The target is the bacterial ribosomal subunit interface protein.

Target sequence: MAFKIQLNTDNHIDGTDALEERVNAMMEQYLGRYFPRLTRLEVFLSDLNSDKGGADDKRCALEARLKNDDPVAASHDDEDMAKAIRGACDKLRTLLDTRIEKQRGY

Starting antibody Fv, numbered sequentially along each chain: VH: QVQLVQSGAEVKKPGSSVKVSCKASGGSLDEYSYNWVRQAPGQGLEWMGGIVLFFGKANYAQKFQGRVTITADKSTSTAYMELSSLRSEDTAVYYCARHSVTYDDDPYLRYVWGQGTTVTVSS VL: QSVLTQPPSASGTPGQRVTISCSGSSSNIGENNVNWYQQLPGTAPKLLIYDNNKRPSGVPDRFSGSKSGTSASLAISGLQSEDEADYYCAAIGSFLQPNVFGGGIKLTVL

Modelled complex:
Amino acid sequence: MAFKIQLNTDNHIDGTDALEERVNAMMEQYLGRYFPRLTRLEVFLSDLNSDKGGADDKRCALEARLKNDDPVAASHDDEDMAKAIRGACDKLRTLLDTRIEKQRGY
Amino acid sequence: QVQLVQSGAEVKKPGSSVKVSCKASGGSLDEYSYNWVRQAPGQGLEWMGGIVLFFGKANYAQKFQGRVTITADKSTSTAYMELSSLRSEDTAVYYCARHSVTYDDDPYLRYVWGQGTTVTVSS
Amino acid sequence: QSVLTQPPSASGTPGQRVTISCSGSSSNIGENNVNWYQQLPGTAPKLLIYDNNKRPSGVPDRFSGSKSGTSASLAISGLQSEDEADYYCAAIGSFLQPNVFGGGIKLTVL
């Protein structure tokens, strides 16, 4: 990759090498077609209610920067961390597509 | 229209603390970063730190690390900056400024500044 | 003191073209967009140029911006007396990285 994907976790999530590898694979799967346009991708994972559980207590937040542009960001909450990641990626894709279309013009 | 409304002017003694608020009027603001920038009399703009509301994590300029605390209340779309151990050189206008993390169409919605809060530190 | 370097002052006469520079490094201007702000005494900074070279609505077209490498420039053509103000460049960092500002330049219209 021409840029680094940065994983950030809160106190309730162990930031292991295995988790980092898994997150990197998911980012490539869901956002890989944008990587040539990006200079940064930061991933933030949180467990909002780790000691009691509940609906939508996992959060993924993403920050991406297109080359020579301001960053865009999106977040998603779900009970399952993989779904939180997928949801955040879906939202970020929409923002990236919109930003890229405006850069190209019509 | 979005406005950032800051709390009123403060006069403080050396050694005390000040907490300035910054509330967005209108709309949901969960996807904004709030930045604090100060300007001493006759001086330039100086970034102090910022926070991203939906992540709740703050970063600080090295100069202010240990003296400044930036927090946010997502339910009220309000950011706060607290500066402790005040000195006379902390006399300044304190601005909040936000970046939209999702807006890219209107620069006046993407980059919004509050009106400023004057903090005077004198004995 | 400021991370971005601007000359402390500049001057011009009405009708003249004035160019104001802003110098940085690869880690700020080199990889980030640059905004320009105009500030009148006692007021908050006003956005003048964003995304290196774009004008928001309401800003006259005599203001233009550019970026090359690690430097940015603000040009004011057809200088007018109301252009007398302080001007700041800023490199827009990520939401979790510091934004950086120039020290400001006082423009005097003679």

None of these antibodies has been made or assayed; all structures and binding outcomes are computed.

## Round 1: heavy-chain F54I

Provided heavy-chain F54I is present, the binder's hold on the target is predicted to tighten greatly. In CDR-H2, phenylalanine lies against target strand residues A61, A73 and S75 and makes a backbone hydrogen bond to target R59. Isoleucine gives up that bond and settles along target A73, A74 and S75, suggesting that an aliphatic side chain fits this surface better than a ring. The variant becomes the parent sequence.

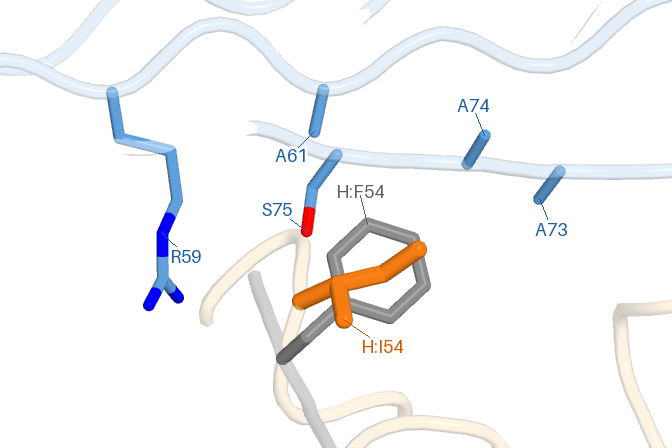
Heavy-chain F54I, with the old side chain in gray, the new one in orange, and target R59, A61, A73, A74 and S75 in blue. Here and below, any dashes link polar atoms that lie close in one sampled model; the text counts only contacts that most of the models share.

## Round 2: heavy-chain I54E

Assuming the binder acquires heavy-chain I54E, the complex is expected to be far less stable. Isoleucine covers target A73, A74 and S75, whereas the glutamate variant cannot be placed reliably. Burying a charge against these small, uncharged residues is probably costly.

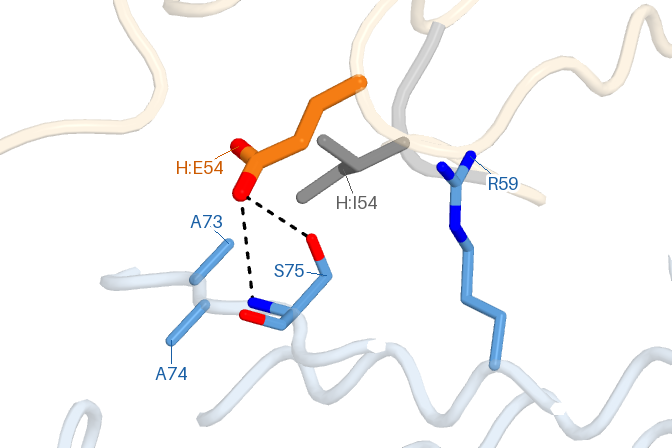
Heavy-chain I54E beside target R59, A73, A74 and S75.

## Round 3: light-chain S94K

With light-chain S94K, predicted binding ranks far below that of the parent sequence. This CDR-L3 serine hydrogen-bonds to target E63 and rests against target R65. No dependable binding geometry emerges for lysine, which may be too long and brings a positive charge near the arginine.

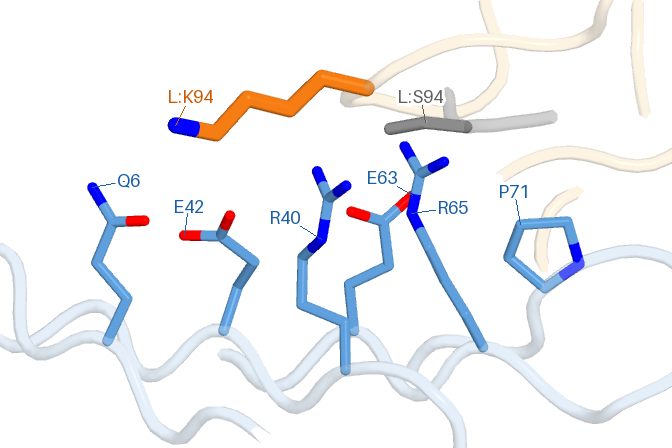
Light-chain S94K with target R40, E42, E63 and R65.

## Round 4: heavy-chain Y103S

Upon heavy-chain Y103S, the modelled complex forms far less readily. The CDR-H3 tyrosine leans on R99 and K102 in the target's helix. Serine probably cannot cover their long aliphatic stems, although the variant's placement is too uncertain to confirm this.

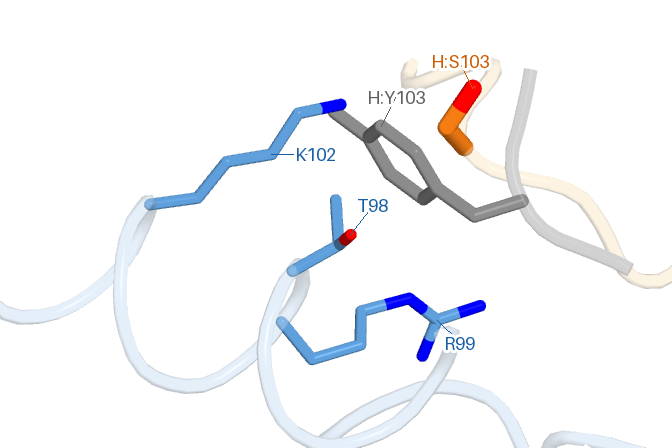
Heavy-chain Y103S near target T98, R99 and K102.

## Round 5: heavy-chain F55W+T102S, light-chain S94N

Heavy-chain F55W+T102S with light-chain S94N is predicted to destabilize the complex severely. In the parent sequence, heavy-chain F55 nestles among target F44, A61, L62, E63 and A73, heavy-chain T102 meets target L95, and light-chain S94 bonds to target E63. Tryptophan may crowd its site, but the variant has no trustworthy structure and no mutation can be singled out.

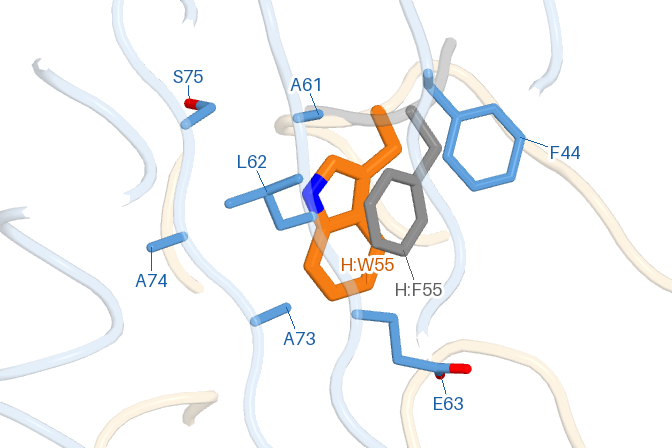
Heavy-chain F55W laid onto the parent sequence's pose, with target F44, A61, L62, E63 and A73.

## Round 6: heavy-chain V101Q

Per the model, heavy-chain V101Q greatly impairs recognition of the target. The CDR-H3 valine touches target A73 and pairs with it backbone to backbone. Glutamine keeps the touch but bonds to that backbone through its side chain instead, and a flexible amide seems a poor substitute for main-chain pairing.

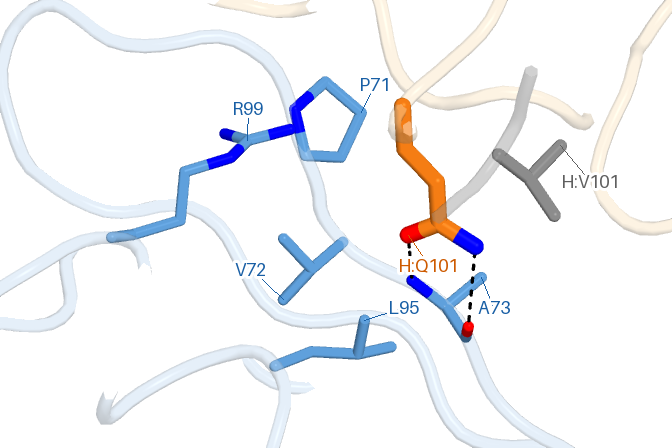
Heavy-chain V101Q with target P71, V72, A73, L95 and R99.

## Round 7: heavy-chain I54V+D105W, light-chain N32K

Provided heavy-chain I54V+D105W and light-chain N32K are present, the predicted hold loosens sharply. The mutations shorten the side chain over target A73 to S75, remove a salt bridge to target K102, and replace an asparagine bonded to the backbone of target D69. The variant finds no convincing position, and the contributions cannot be separated.

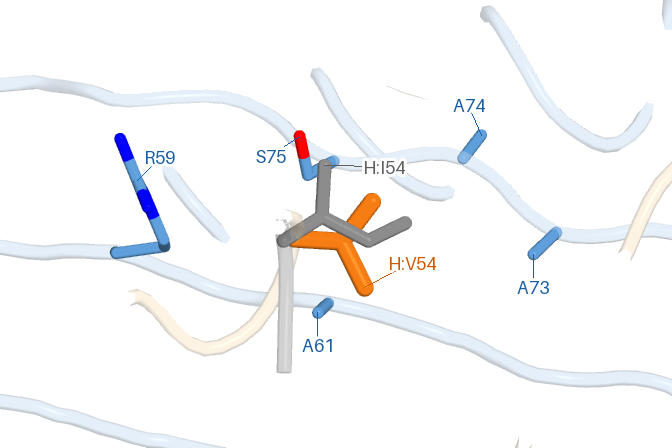
Heavy-chain I54V beside target A61, A73, A74 and S75.

## Round 8: heavy-chain I54L

Assuming the binder acquires heavy-chain I54L, the computed complex is less stable. Leucine meets target A73, A74 and S75 just as isoleucine does, so the contacts do not explain the drop.

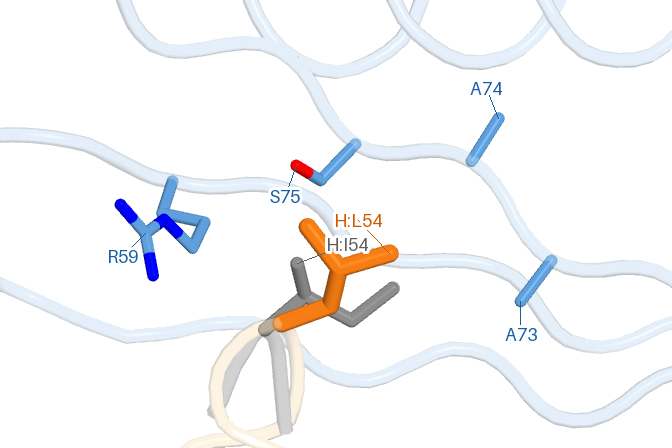
Heavy-chain I54L with target R59, A73, A74 and S75.

## Round 9: heavy-chain V101L

With heavy-chain V101L, the binder ranks above the parent sequence in predicted binding. Leucine retains both the packing and the main-chain pairing with target A73, while heavy-chain H99 and Y103 gain hydrogen bonds to target D70 and D69, respectively. Some light-chain contacts with that loop disappear. The larger nonpolar side chain may seat CDR-H3 better, and the mutation is carried forward.

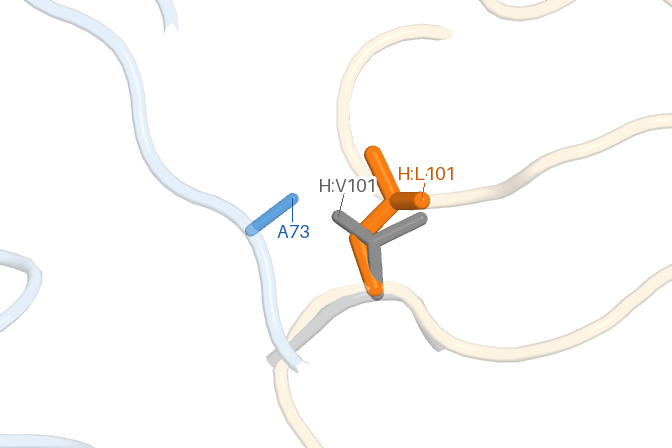
Heavy-chain V101L next to target A73.

## Round 10: light-chain N52S+G93L+F95L

Upon light-chain N52S+G93L+F95L, the complex is predicted to form more readily. Light-chain position 52 has no lasting target contact before or after, and position 93 keeps its backbone bond to target R65. Leucine at light-chain 95 preserves phenylalanine's backbone bond to target E63 and its fit against target E63, P71, V72 and A73.

Nearby, light-chain E31 gains a salt bridge and light-chain N32 a hydrogen bond to target R65, while heavy-chain I54 loses target A74. Better engagement of the arginine may explain the gain, but no single mutation can take credit. All three enter the parent sequence.

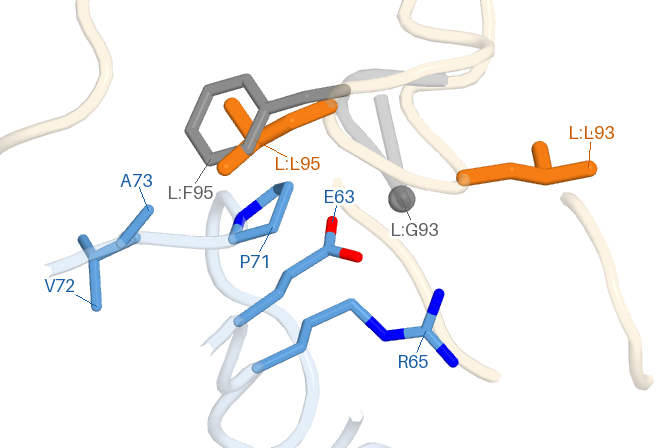
Light-chain G93L+F95L with target E63, R65, P71, V72 and A73.

## Round 11: light-chain I92T

Light-chain I92T leaves the predicted stability of the complex about unchanged. Isoleucine contacts target loop residues D70 and P71, while threonine reaches only the proline, so the extra packing appears dispensable. The parent sequence keeps isoleucine.

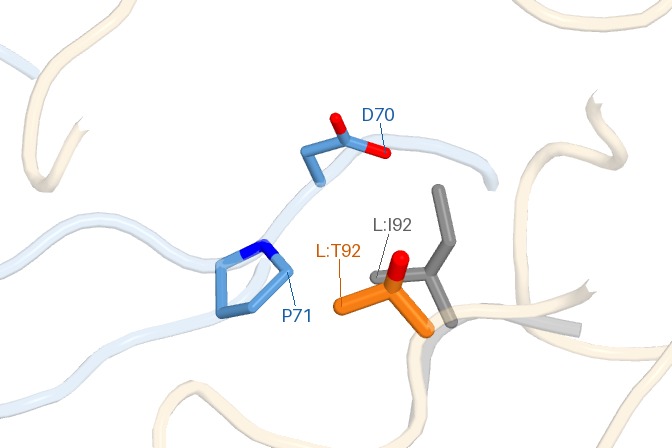
Light-chain I92T beside target D70 and P71.

## Round 12: light-chain E31D+N33G+L95N

Per the model, light-chain E31D+N33G+L95N probably impairs recognition. The shorter aspartate loses the salt bridge to target R65, and glycine drops the hydrogen bond to target D70 and only grazes the loop. Asparagine adds a bond to target E63 but leaves target V72 and A73. Any of these losses could contribute.

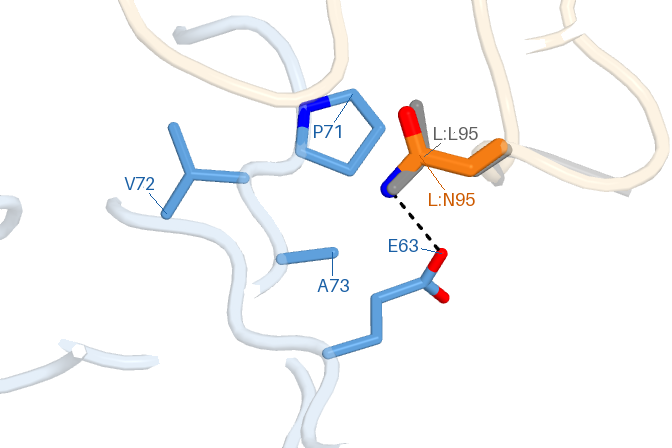
Light-chain L95N with target E63, P71, V72 and A73.

## Round 13: light-chain G30R+N33T+L93F

Provided light-chain G30R+N33T+L93F is present, the binder's hold is expected to stay about the same. Arginine, like glycine, merely brushes target N68, and threonine maintains the contacts with target D69 and D70. Phenylalanine bonds through its backbone to target R65, as leucine does, and also to target R40. The parent sequence is retained.

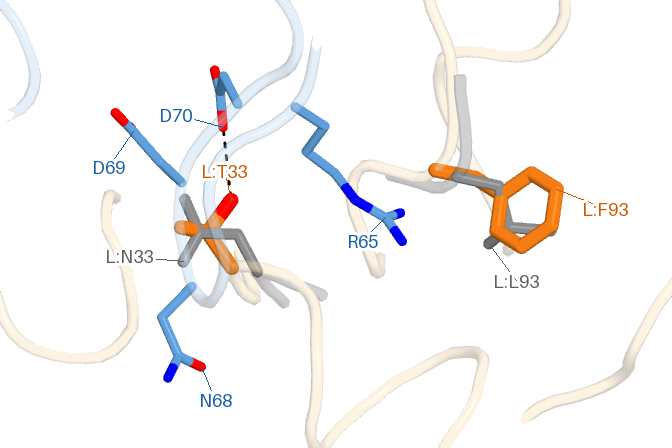
Light-chain N33T+L93F near target R65, N68, D69 and D70.

## Round 14: heavy-chain I54L

Assuming the current parent sequence acquires heavy-chain I54L, the modelled complex is about as stable as before. Either residue now rests only on target S75. The contrast with round 8 suggests that the preference between these isomers depends on the surrounding sequence. Isoleucine stays.

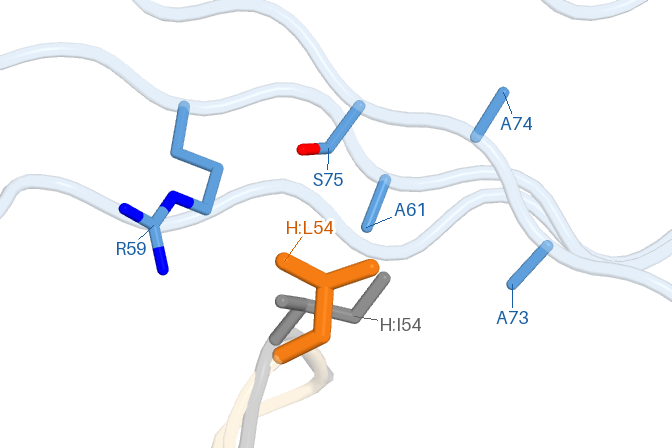
Heavy-chain I54L among target R59, A61, A73, A74 and S75.

## Round 15: heavy-chain D105Y, light-chain I92K+L95Y

With heavy-chain D105Y and light-chain I92K+L95Y, predicted binding falls below that of the parent sequence. Heavy-chain Y105 trades the salt bridge to target K102 for simple packing, and light-chain K92 loses touch with target D70. Light-chain Y95 keeps leucine's contacts and adds a bond to the backbone of target P71. Salt bridges from heavy-chain R110 to target D70 and light-chain E31 to target R65 also vanish, making lost charge pairing a plausible cause.

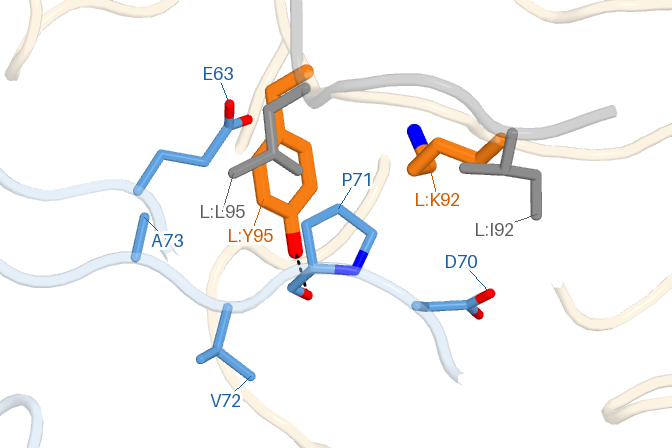
Light-chain I92K+L95Y with target E63, D70, P71, V72 and A73.

## Round 16: light-chain N33S

Upon light-chain N33S, the computed complex forms about as readily. Serine, like asparagine, sits against target D69 and hydrogen-bonds to target D70, so a small polar side chain seems sufficient in this part of CDR-L1. The mutation is not carried forward.

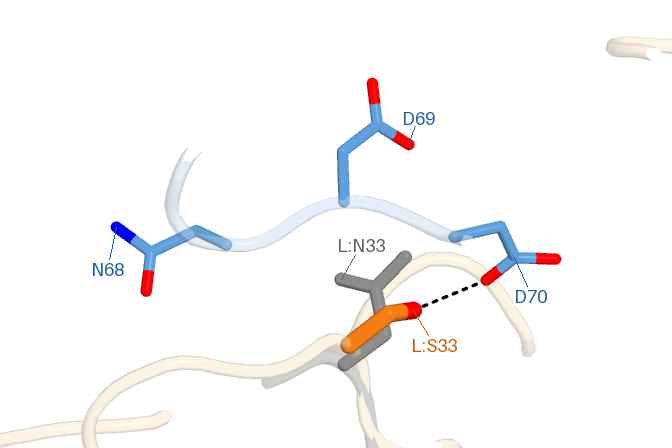
Light-chain N33S beside target N68, D69 and D70.

## Round 17: light-chain L95T

Light-chain L95T is predicted to destabilize the complex greatly. Threonine gains a side-chain hydrogen bond to target E63 but loses leucine's contact with target V72 and A73, as asparagine does in round 12. Here the mutation stands alone, suggesting that an added polar bond cannot replace nonpolar coverage of this strand.

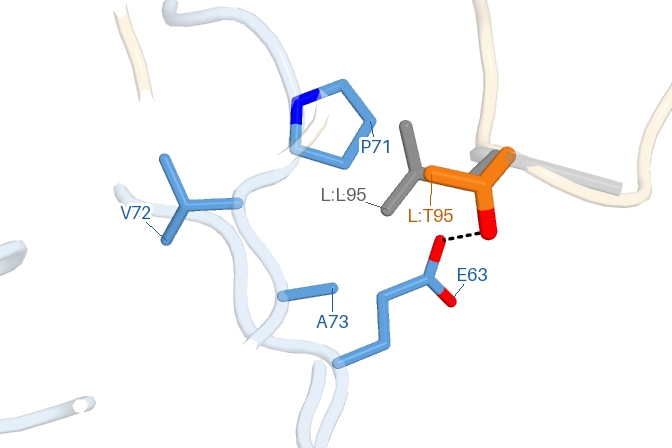
Light-chain L95T with target E63, P71, V72 and A73.

## The resulting design

The best design comes from round 10. It carries heavy-chain F54I+V101L and light-chain N52S+G93L+F95L, has a confidently modelled interface, and ranks far above the start in predicted binding.

Final sequence: VH: QVQLVQSGAEVKKPGSSVKVSCKASGGSLDEYSYNWVRQAPGQGLEWMGGIVLIFGKANYAQKFQGRVTITADKSTSTAYMELSSLRSEDTAVYYCARHSLTYDDDPYLRYVWGQGTTVTVSS VL: QSVLTQPPSASGTPGQRVTISCSGSSSNIGENNVNWYQQLPGTAPKLLIYDSNKRPSGVPDRFSGSKSGTSASLAISGLQSEDEADYYCAAILSLLQPNVFGGGIKLTVL

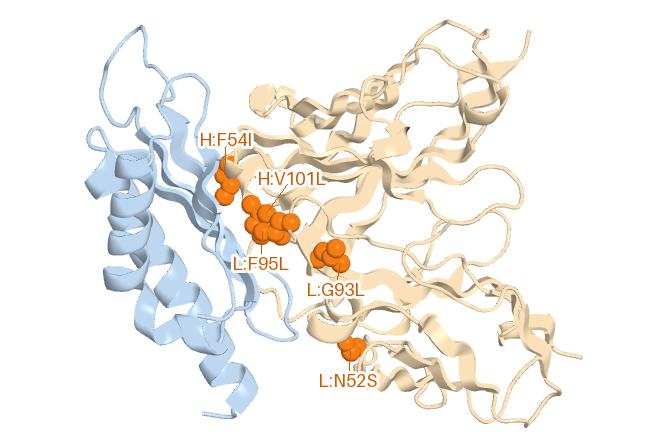
The whole final complex, with the target in pale blue, the binder in pale orange and side chains that differ from the start as orange spheres.

## What the target wants

The predictions favor nonpolar coverage of the target's strands, especially around A73. That means isoleucine at heavy-chain 54, with leucine comparable in the final background, and leucine at heavy-chain 101 with its main-chain pairing intact. Light-chain 95 does well with a hydrophobic side chain long enough to reach target V72 and A73. Heavy-chain Y103 supplies a ring against the target helix, and heavy-chain F55 covers target F44 and A61, though it is never varied alone.

Around this core, the favored design pairs heavy-chain D105 with target K102, heavy-chain R110 with target D70, and light-chain E31 with target R65, although no round isolates these salt bridges. Light-chain 94 is best left as serine, light-chain 33 accepts small polar residues, and light-chain 92 tolerates threonine.

The predictions disfavor glutamate or phenylalanine at heavy-chain 54, lysine at light-chain 94, and serine at heavy-chain 103. They also argue against polar replacements such as glutamine at heavy-chain 101 or threonine at light-chain 95, even when these offer a new hydrogen bond.